# Tuning a nanobody against general stress protein CsbD

The target is general stress protein CsbD from Chryseobacterium.

Target sequence: METNHNRPRIPFKITGDWKTQSKQLKEKFSVLTDWDLLFTEGKERELIEKVGNRLRKNREEVIDLLKYMNLSSI

Starting nanobody, numbered sequentially rather than by an antibody scheme: EVQLVESGGGLVQAGGSLRLSCAASGSISNIEEMGWYRQAPGKQRVVVASISSSGITKYSNSVKGRFTISRDNAKNTVYLQMNSLKPEDTAVYYCWLFVGSVRLYWGQGTQVTVSS

Backbone model:
């Protein structure tokens, strides 16, 4: 995927309608709870860790998943 | 690894049509969903359309009835047929794919310009 040499490091930020994205994420992964997906602006790291622990995914995989949720929330 | 090659963009008059293609190179299994988004200069990204591995399609309201997304699973290719094009459709169009619930890939974009 991304190498550390060729892409600027931009902190991941949740954008768009998180209510819709989190609902869709729960539908995709039924093990996630509302508590896992509780999000406060600026707390992206904590959200990523909670989702990663629940889904057995590393940080990069969770970030890709969250980006996908944004792209697929029509 | 995975590379996406977009084609089919260009200049077209309003009311015209274009067909975008995006082929994923490499040996890829479990492409769960493929889609398109677009971005015009100085504007936020706009989601356009997606298609799941089972063929379920989704469209933004701004393109419903005018655009059709399809995929060829044997070629790992997604298509966007764009009809009745309008000047507001002018943007760089990016394809993306989501693989195995873990990886998001996206292309470099293809320019679509619709003149009035």
């Amino acid at each position: 995927m991304e190498t550390n040499h060729n892409r600027p490091r931009i902190p991941f930020k949740i954008t768009g309608d998180w209510k819709t994205q989190s609902k869709q994420l729960k539908e995709k992964f039924s093990v996630l709870t509302d508590w896992d997906l509780l999000f406060t602006e600026g707390k992206e790291r904590e959200l990523i860790e909670k989702v990663g622990n629940r889904l057995r995914k590393n940080r990069e995989e969770v970030i890709d998943l969250l980006k996908y949720m944004n792209l697929s929330s029509i | 690894e995975v590379q996406l090659v977009e084609s089919g963009g260009g200049l077209v008059q309003a009311g015209g049509s274009l067909r975008l293609s995006c082929a994923a190179s490499g040996s890829i299994s479990n492409i769960e969903e493929m889609g398109w988004y677009r971005q015009a200069p100085g504007k936020q990204r706009v989601v356009v359309a997606s298609i799941s591995s089972s063929g379920i399609t989704k469209y933004s309201n701004s393109v419903k009835g005018r655009f059709t997304i399809s995929r060829d699973n044997a070629k790992n290719t997604v298509y966007l047929q764009m009809n009745s094009l309008k000047p507001e459709d002018t943007a760089v169009y990016y394809c993306w794919l989501f693989v195995g619930s873990v990886r998001l890939y996206w292309g470099q974009g293809t320019q679509v310009t619709v003149s009035s």

All structures and outcomes here are computed predictions, and none has been measured in an experiment.

## 1. K58R, Y59F and F98H

Together, K58R, Y59F and F98H are predicted to diminish binding severely. In the starting nanobody, K58 in CDR2 hydrogen-bonds to the backbone of target S72 and rests against target I74, which Y59 only grazes. F98 in CDR3 lies against target L65 and Y68.

The mutant cannot be placed reliably on the target, so its contacts are unknown. A polar histidine may suit the hydrophobic L65 and Y68 surface poorly, and arginine may not reproduce the geometry of lysine, but these effects cannot be separated. The starting design remains the current lead.

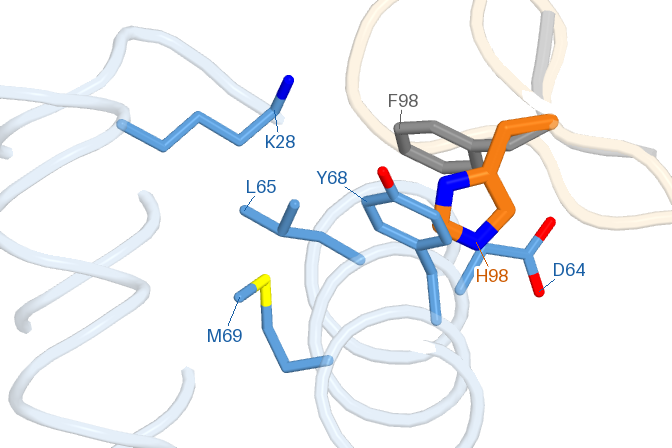
F98H is shown with the mutant laid onto the earlier design's pose, the old side chain in gray, the new one in orange, and target K28, D64, L65, Y68 and M69 in blue. Only one of the repeated predictions is pictured each time, with dashes for its possible hydrogen bonds; a bond that most other predictions lack is treated as absent in the text.

## 2. F98W

With F98W, the modelled interface improves. Tryptophan keeps the contacts that phenylalanine makes with target L65 and Y68 and also reaches D64. Its larger ring system probably helps by covering more of this target helix. The gain comes even though binder E32 loses its salt bridge to target K28, and the mutant becomes the current lead.

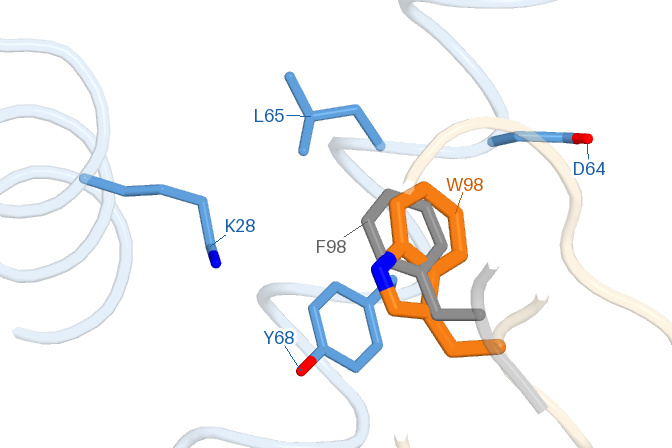
F98W is shown beside target K28, D64, L65 and Y68.

## 3. V102F

V102F is predicted to boost binding. At this CDR3 position, valine contacts only target E61, whereas phenylalanine reaches F29, L55, K57, E61 and L65. The ring seems to fill a patch made of hydrophobic residues and the carbon stretches of charged side chains, which can also offer a surface for packing. The salt bridge between binder E32 and target K28 returns as well. F102 joins W98 in the current lead.

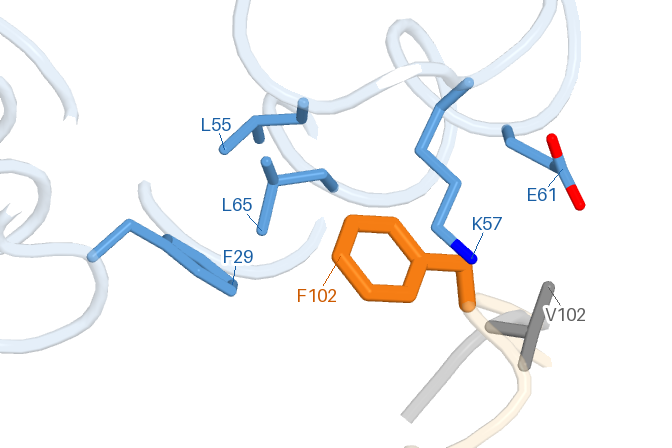
V102F appears with target F29, L55, K57, E61 and L65.

## 4. E32N

The modelled interface deteriorates with E32N. The CDR1 glutamate pairs with the positive charge of target K28, while the shorter, neutral asparagine finds no lasting partner. Binder L104 also loses a contact with target Y68. Removal of the charge pair is the most direct explanation, and the current lead keeps E32.

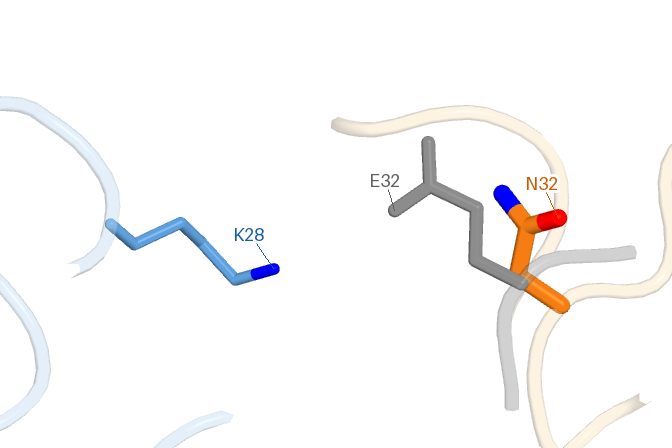
E32N is drawn with target K28.

## 5. Y59N

Y59N leaves predicted binding about the same. Both tyrosine and asparagine merely brush target I74 from CDR2, which suggests that the aromatic ring contributes little to the interface. The mutation is not carried forward.

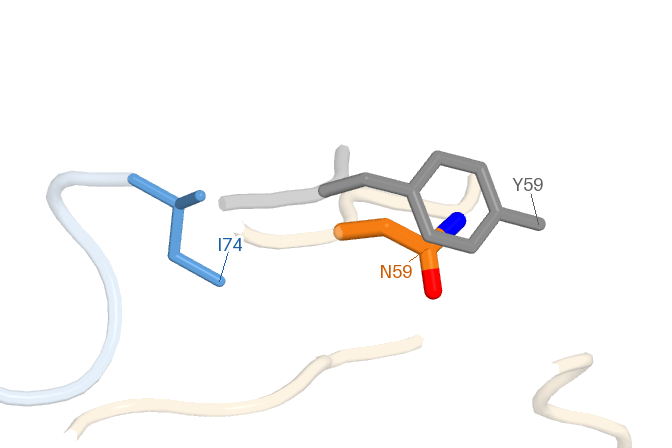
Y59N is shown with target I74.

## 6. I28V

The modelled interface holds steady with I28V. Neither isoleucine nor valine at this CDR1 position makes a persistent contact with the target, so trimming one carbon has no evident interaction to disturb. The current lead retains I28.

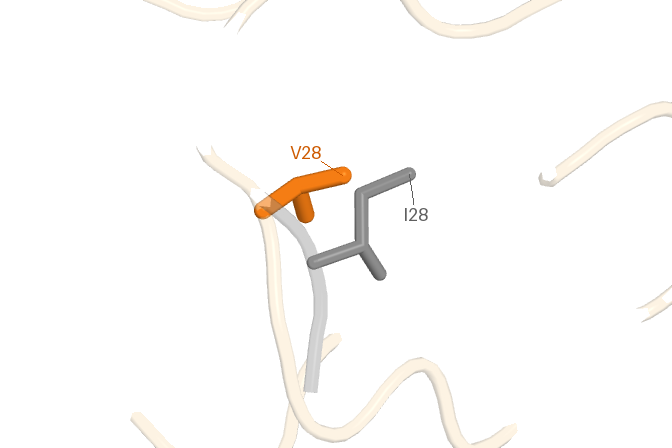
I28V is shown with no target residue close enough to draw.

## 7. W98Y, V99L and G100E

Combining W98Y, V99L and G100E in CDR3 is predicted to boost binding. Tyrosine lies against the same target residues as tryptophan: D64, L65 and Y68. Binder positions 99 and 100 have no stable target contact before or after, and binder L104 loses its contact with target Y68.

These contacts do not explain the gain. The tyrosine might fit better, or its neighbors might alter the preferred shape of the loop, but no single mutation can take the credit. All three enter the current lead.

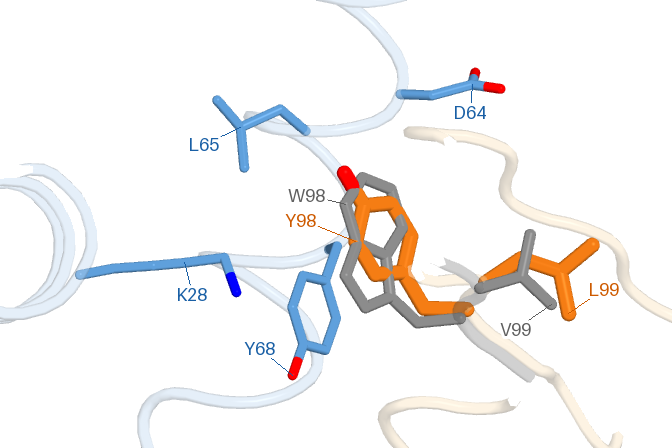
W98Y and V99L appear with target K28, D64, L65 and Y68.

## 8. Y59F, F102Q and L104F

With Y59F, F102Q and L104F, the modelled interface deteriorates sharply. Binder position 59 still only skims target I74. Glutamine at 102 forms a hydrogen bond to target K57 but gives up the ring's packing against F29, K57, E61 and L65. Phenylalanine at 104, also in CDR3, keeps the leucine's contacts and adds target Y68.

Elsewhere, binder E33 and K58 each lose a hydrogen bond to target S72, and binder Y98 no longer meets target D64. Trading broad packing at 102 for a polar contact is plausibly costly, although this mutant does not isolate that change. None of the mutations is kept.

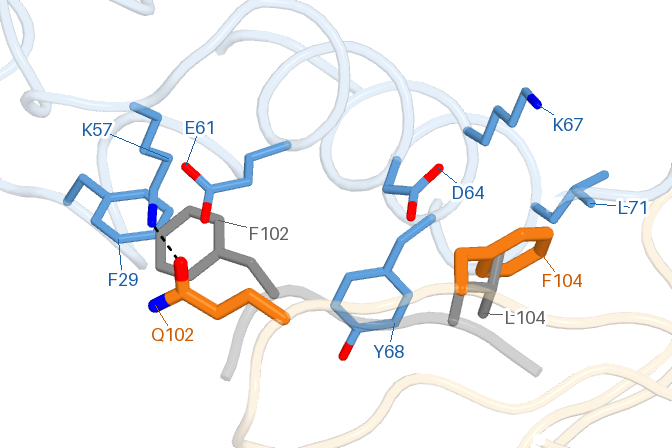
L104F and F102Q are shown with target F29, K57, E61, D64, K67, Y68 and L71.

## 9. L104F

On its own, L104F is predicted to diminish binding. Leucine sits against target D64, K67 and L71, and its backbone hydrogen-bonds to D64. Phenylalanine preserves all of this and adds target Y68, yet binder E33 and K58 again lose hydrogen bonds to target S72.

The bulkier ring may nudge the target helix out of position, so that a local gain costs interactions elsewhere. The decline is smaller than in mutant 8, implying that F102Q, Y59F or both add to the damage there. The current lead keeps L104.

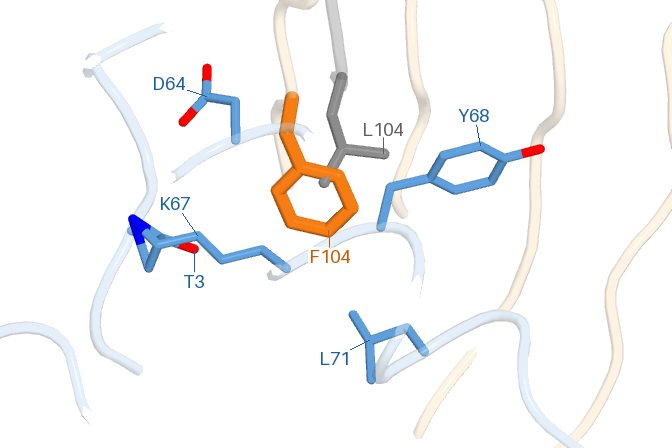
L104F is drawn with target T3, D64, K67, Y68 and L71.

## 10. N30G, S54G and E100I

Predicted binding is essentially unchanged by N30G, S54G and E100I. These positions lie in CDR1, CDR2 and CDR3 respectively, and none engages the target consistently with either side chain. The result hints that the negative charge introduced at 100 in mutant 7 is dispensable. The current lead stays as it is.

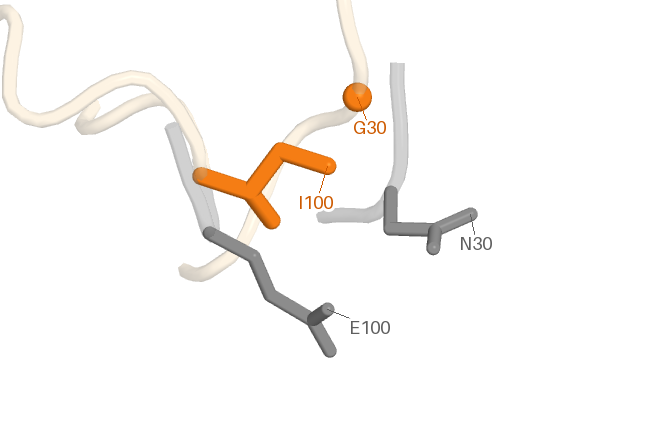
N30G and E100I are shown with no target residue near enough to include.

## 11. K58H

K58H makes the modelled interface deteriorate drastically. In the current lead, the lysine hydrogen-bonds to both the backbone and the side chain of target S72 and lies along I74. With histidine, the prediction gives no dependable arrangement of the complex.

Histidine is shorter, stiffer and mostly uncharged, so it probably cannot place a hydrogen-bond donor where lysine does. Because this mutation stands alone, it identifies binder position 58 as sensitive. K58 is retained.

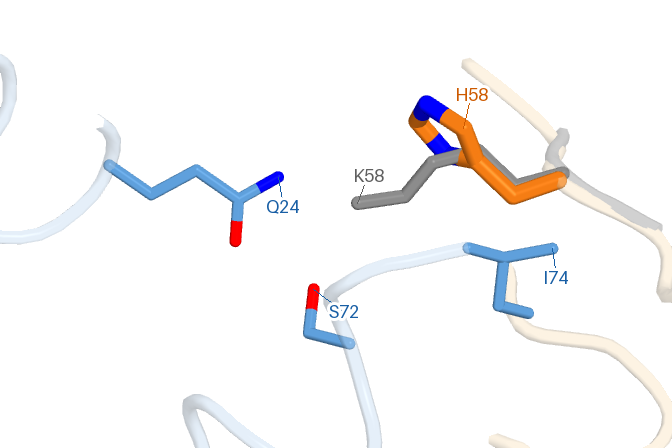
K58H is shown with target Q24, S72 and I74, with the mutant laid onto the earlier design's pose.

## 12. L104W

L104W is predicted to diminish binding greatly. Leucine fits against target D64, K67 and L71, but the tryptophan mutant has no trustworthy placement from which to read contacts. Taken with L104F, this suggests a size limit: phenylalanine is unfavorable, and the larger tryptophan more so. The current lead is unchanged.

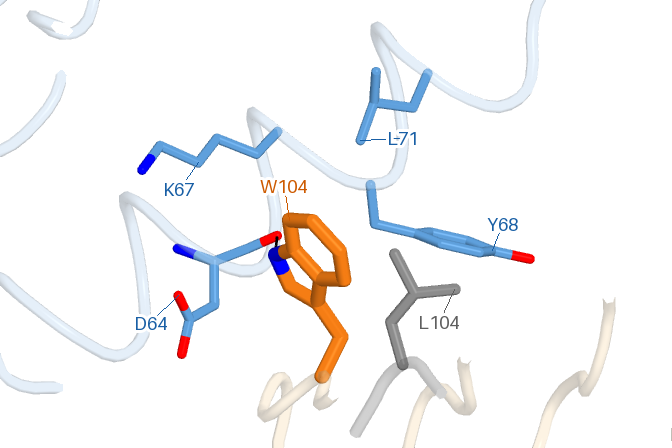
L104W appears beside target D64, K67, Y68 and L71.

## 13. E33K, Y98F and F102R

The modelled interface deteriorates severely with E33K, Y98F and F102R. In the current lead, E33 in CDR1 hydrogen-bonds to target Y68 and S72, while binder Y98 and F102 cover adjoining patches that share target L65. The mutant's position on the target is uncertain.

E33K reverses a charge and replaces a hydrogen-bond acceptor with a donor, and F102R puts a positive charge into a partly hydrophobic patch beside target K57. Either seems a likelier cause than Y98F, which restores the starting residue, but none is isolated. All three are dropped.

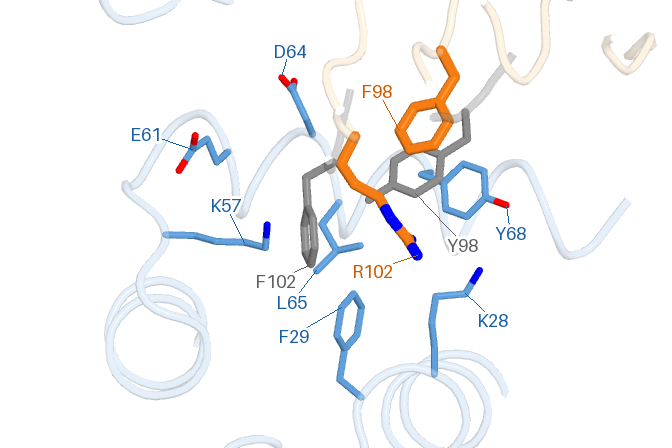
F102R and Y98F are drawn with target K28, F29, K57, E61, D64, L65 and Y68.

## 14. S29T

S29T has no appreciable effect on predicted binding. Threonine adds a methyl group at a CDR1 position where neither residue keeps contact with the target. The current lead retains serine.

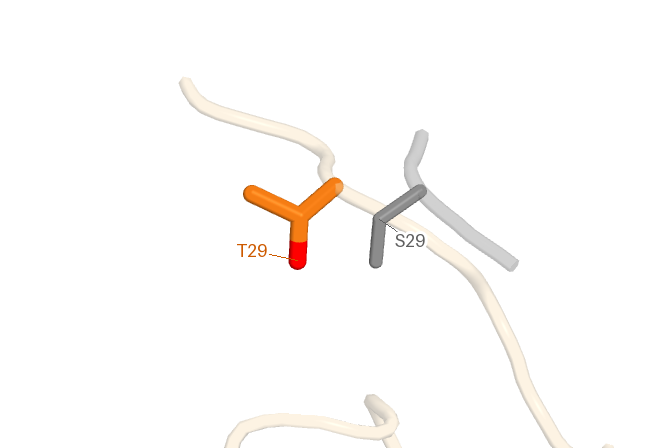
S29T is shown with no target residue within drawing distance.

## 15. E32P, Y59H and Y98P

The mutant carrying E32P, Y59H and Y98P is predicted to diminish binding steeply. Before the change, binder E32 pairs with target K28 and touches Y68, binder Y59 grazes target I74, and binder Y98 covers target D64, L65 and Y68. Afterward, no convincing complex emerges.

Proline supplies neither the charge at 32 nor the aromatic ring at 98, and its constrained backbone could distort both loops. The individual contributions are unresolved, and the current lead stands.

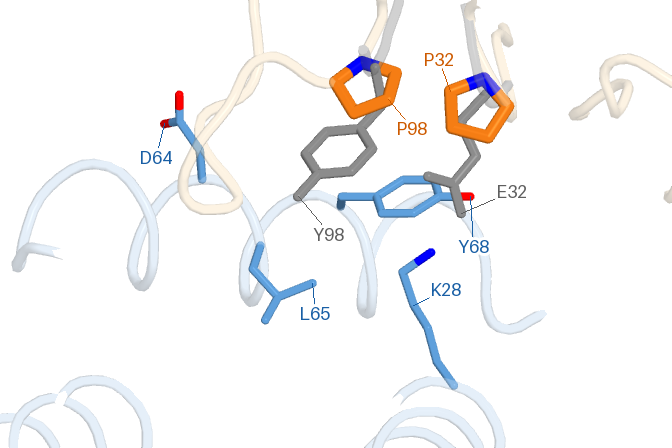
Y98P and E32P are shown with target K28, D64, L65 and Y68, with the mutant superimposed on the earlier design's pose.

## 16. E33R, Y59F and L104G

With E33R, Y59F and L104G, the modelled interface deteriorates greatly. The mutant cannot be positioned with confidence, so any explanation rests on the old contacts. Arginine is unlikely to reproduce the hydrogen bonds from binder E33 to target Y68 and S72, and glycine removes the side chain that meets target D64, K67 and L71. Y59F alters only a marginal contact with target I74, though its share cannot be separated. None is carried forward.

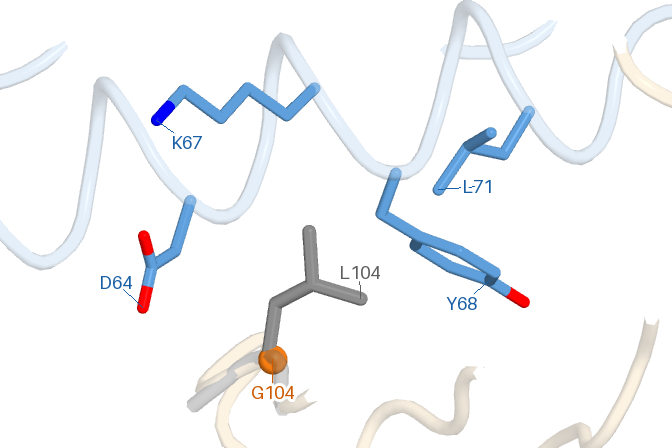
L104G appears with target D64, K67, Y68 and L71, with the mutant overlaid on the earlier design's pose.

## 17. Y59N, Y98S and S101R

Y59N, Y98S and S101R together are predicted to diminish binding sharply. No reliable complex is available to inspect, but serine is probably too small to replace tyrosine against target D64, L65 and Y68. Binder S101 only brushes target E61, and although arginine might pair with that acid, it could also be repelled by target K57. Y59N is neutral in mutant 5, which points toward the other two mutations. The current lead is retained.

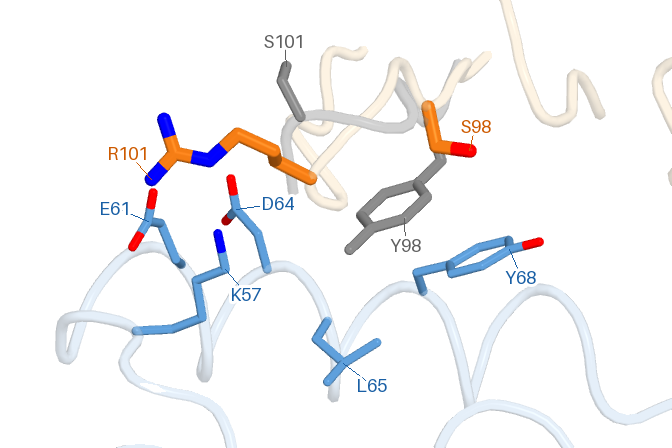
Y98S and S101R are shown with target K57, E61, D64, L65 and Y68, with the mutant laid onto the earlier design's pose.

## What the predictions favor against CsbD

The best design is mutant 7, which differs from the start by F98Y, V99L, G100E and V102F. Its modelled interface is greatly improved over the starting one and is predicted with confidence.

Final sequence: EVQLVESGGGLVQAGGSLRLSCAASGSISNIEEMGWYRQAPGKQRVVVASISSSGITKYSNSVKGRFTISRDNAKNTVYLQMNSLKPEDTAVYYCWLYLESFRLYWGQGTQVTVSS

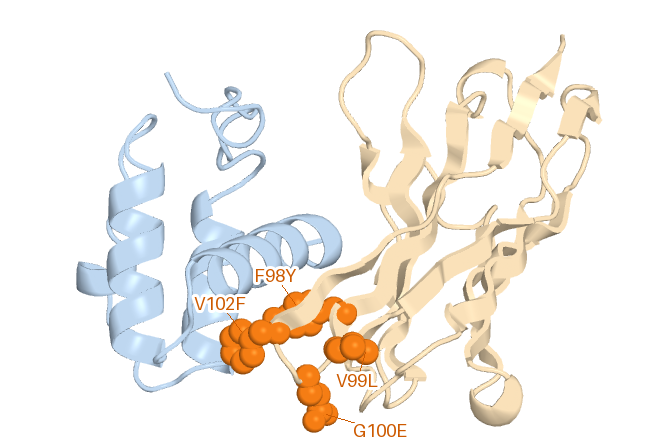
The whole final complex is shown with the target in pale blue, the binder in pale orange, and side chains that differ from the start as orange spheres.

The predictions favor a binder that covers the target's helical surface from E61 to S72 with well-sized hydrophobic side chains. In CDR3, this means tyrosine or tryptophan at 98, phenylalanine at 102 reaching toward target F29 and K57, and leucine at 104. Binder Y37, V47 and W96 complete the packing around target L71, though no mutant tests them.

Around this core, the favored polar residues are glutamate at 32 for target K28, glutamate at 33 for target Y68 and S72, and lysine at 58 for target S72 and I74. Binder positions 28, 29, 30, 54, 59 and 100 tolerate at least some substitution.

Single mutants argue against asparagine at 32, histidine at 58 and bulky aromatics at 104. With less certainty, combined mutants argue against positive charge at 33, proline at 32 or 98, small or strongly polar replacements for the rings at 98 and 102, and glycine at 104. Overall, the predictions favor added packing where it leaves the hydrogen bonds to target S72 intact.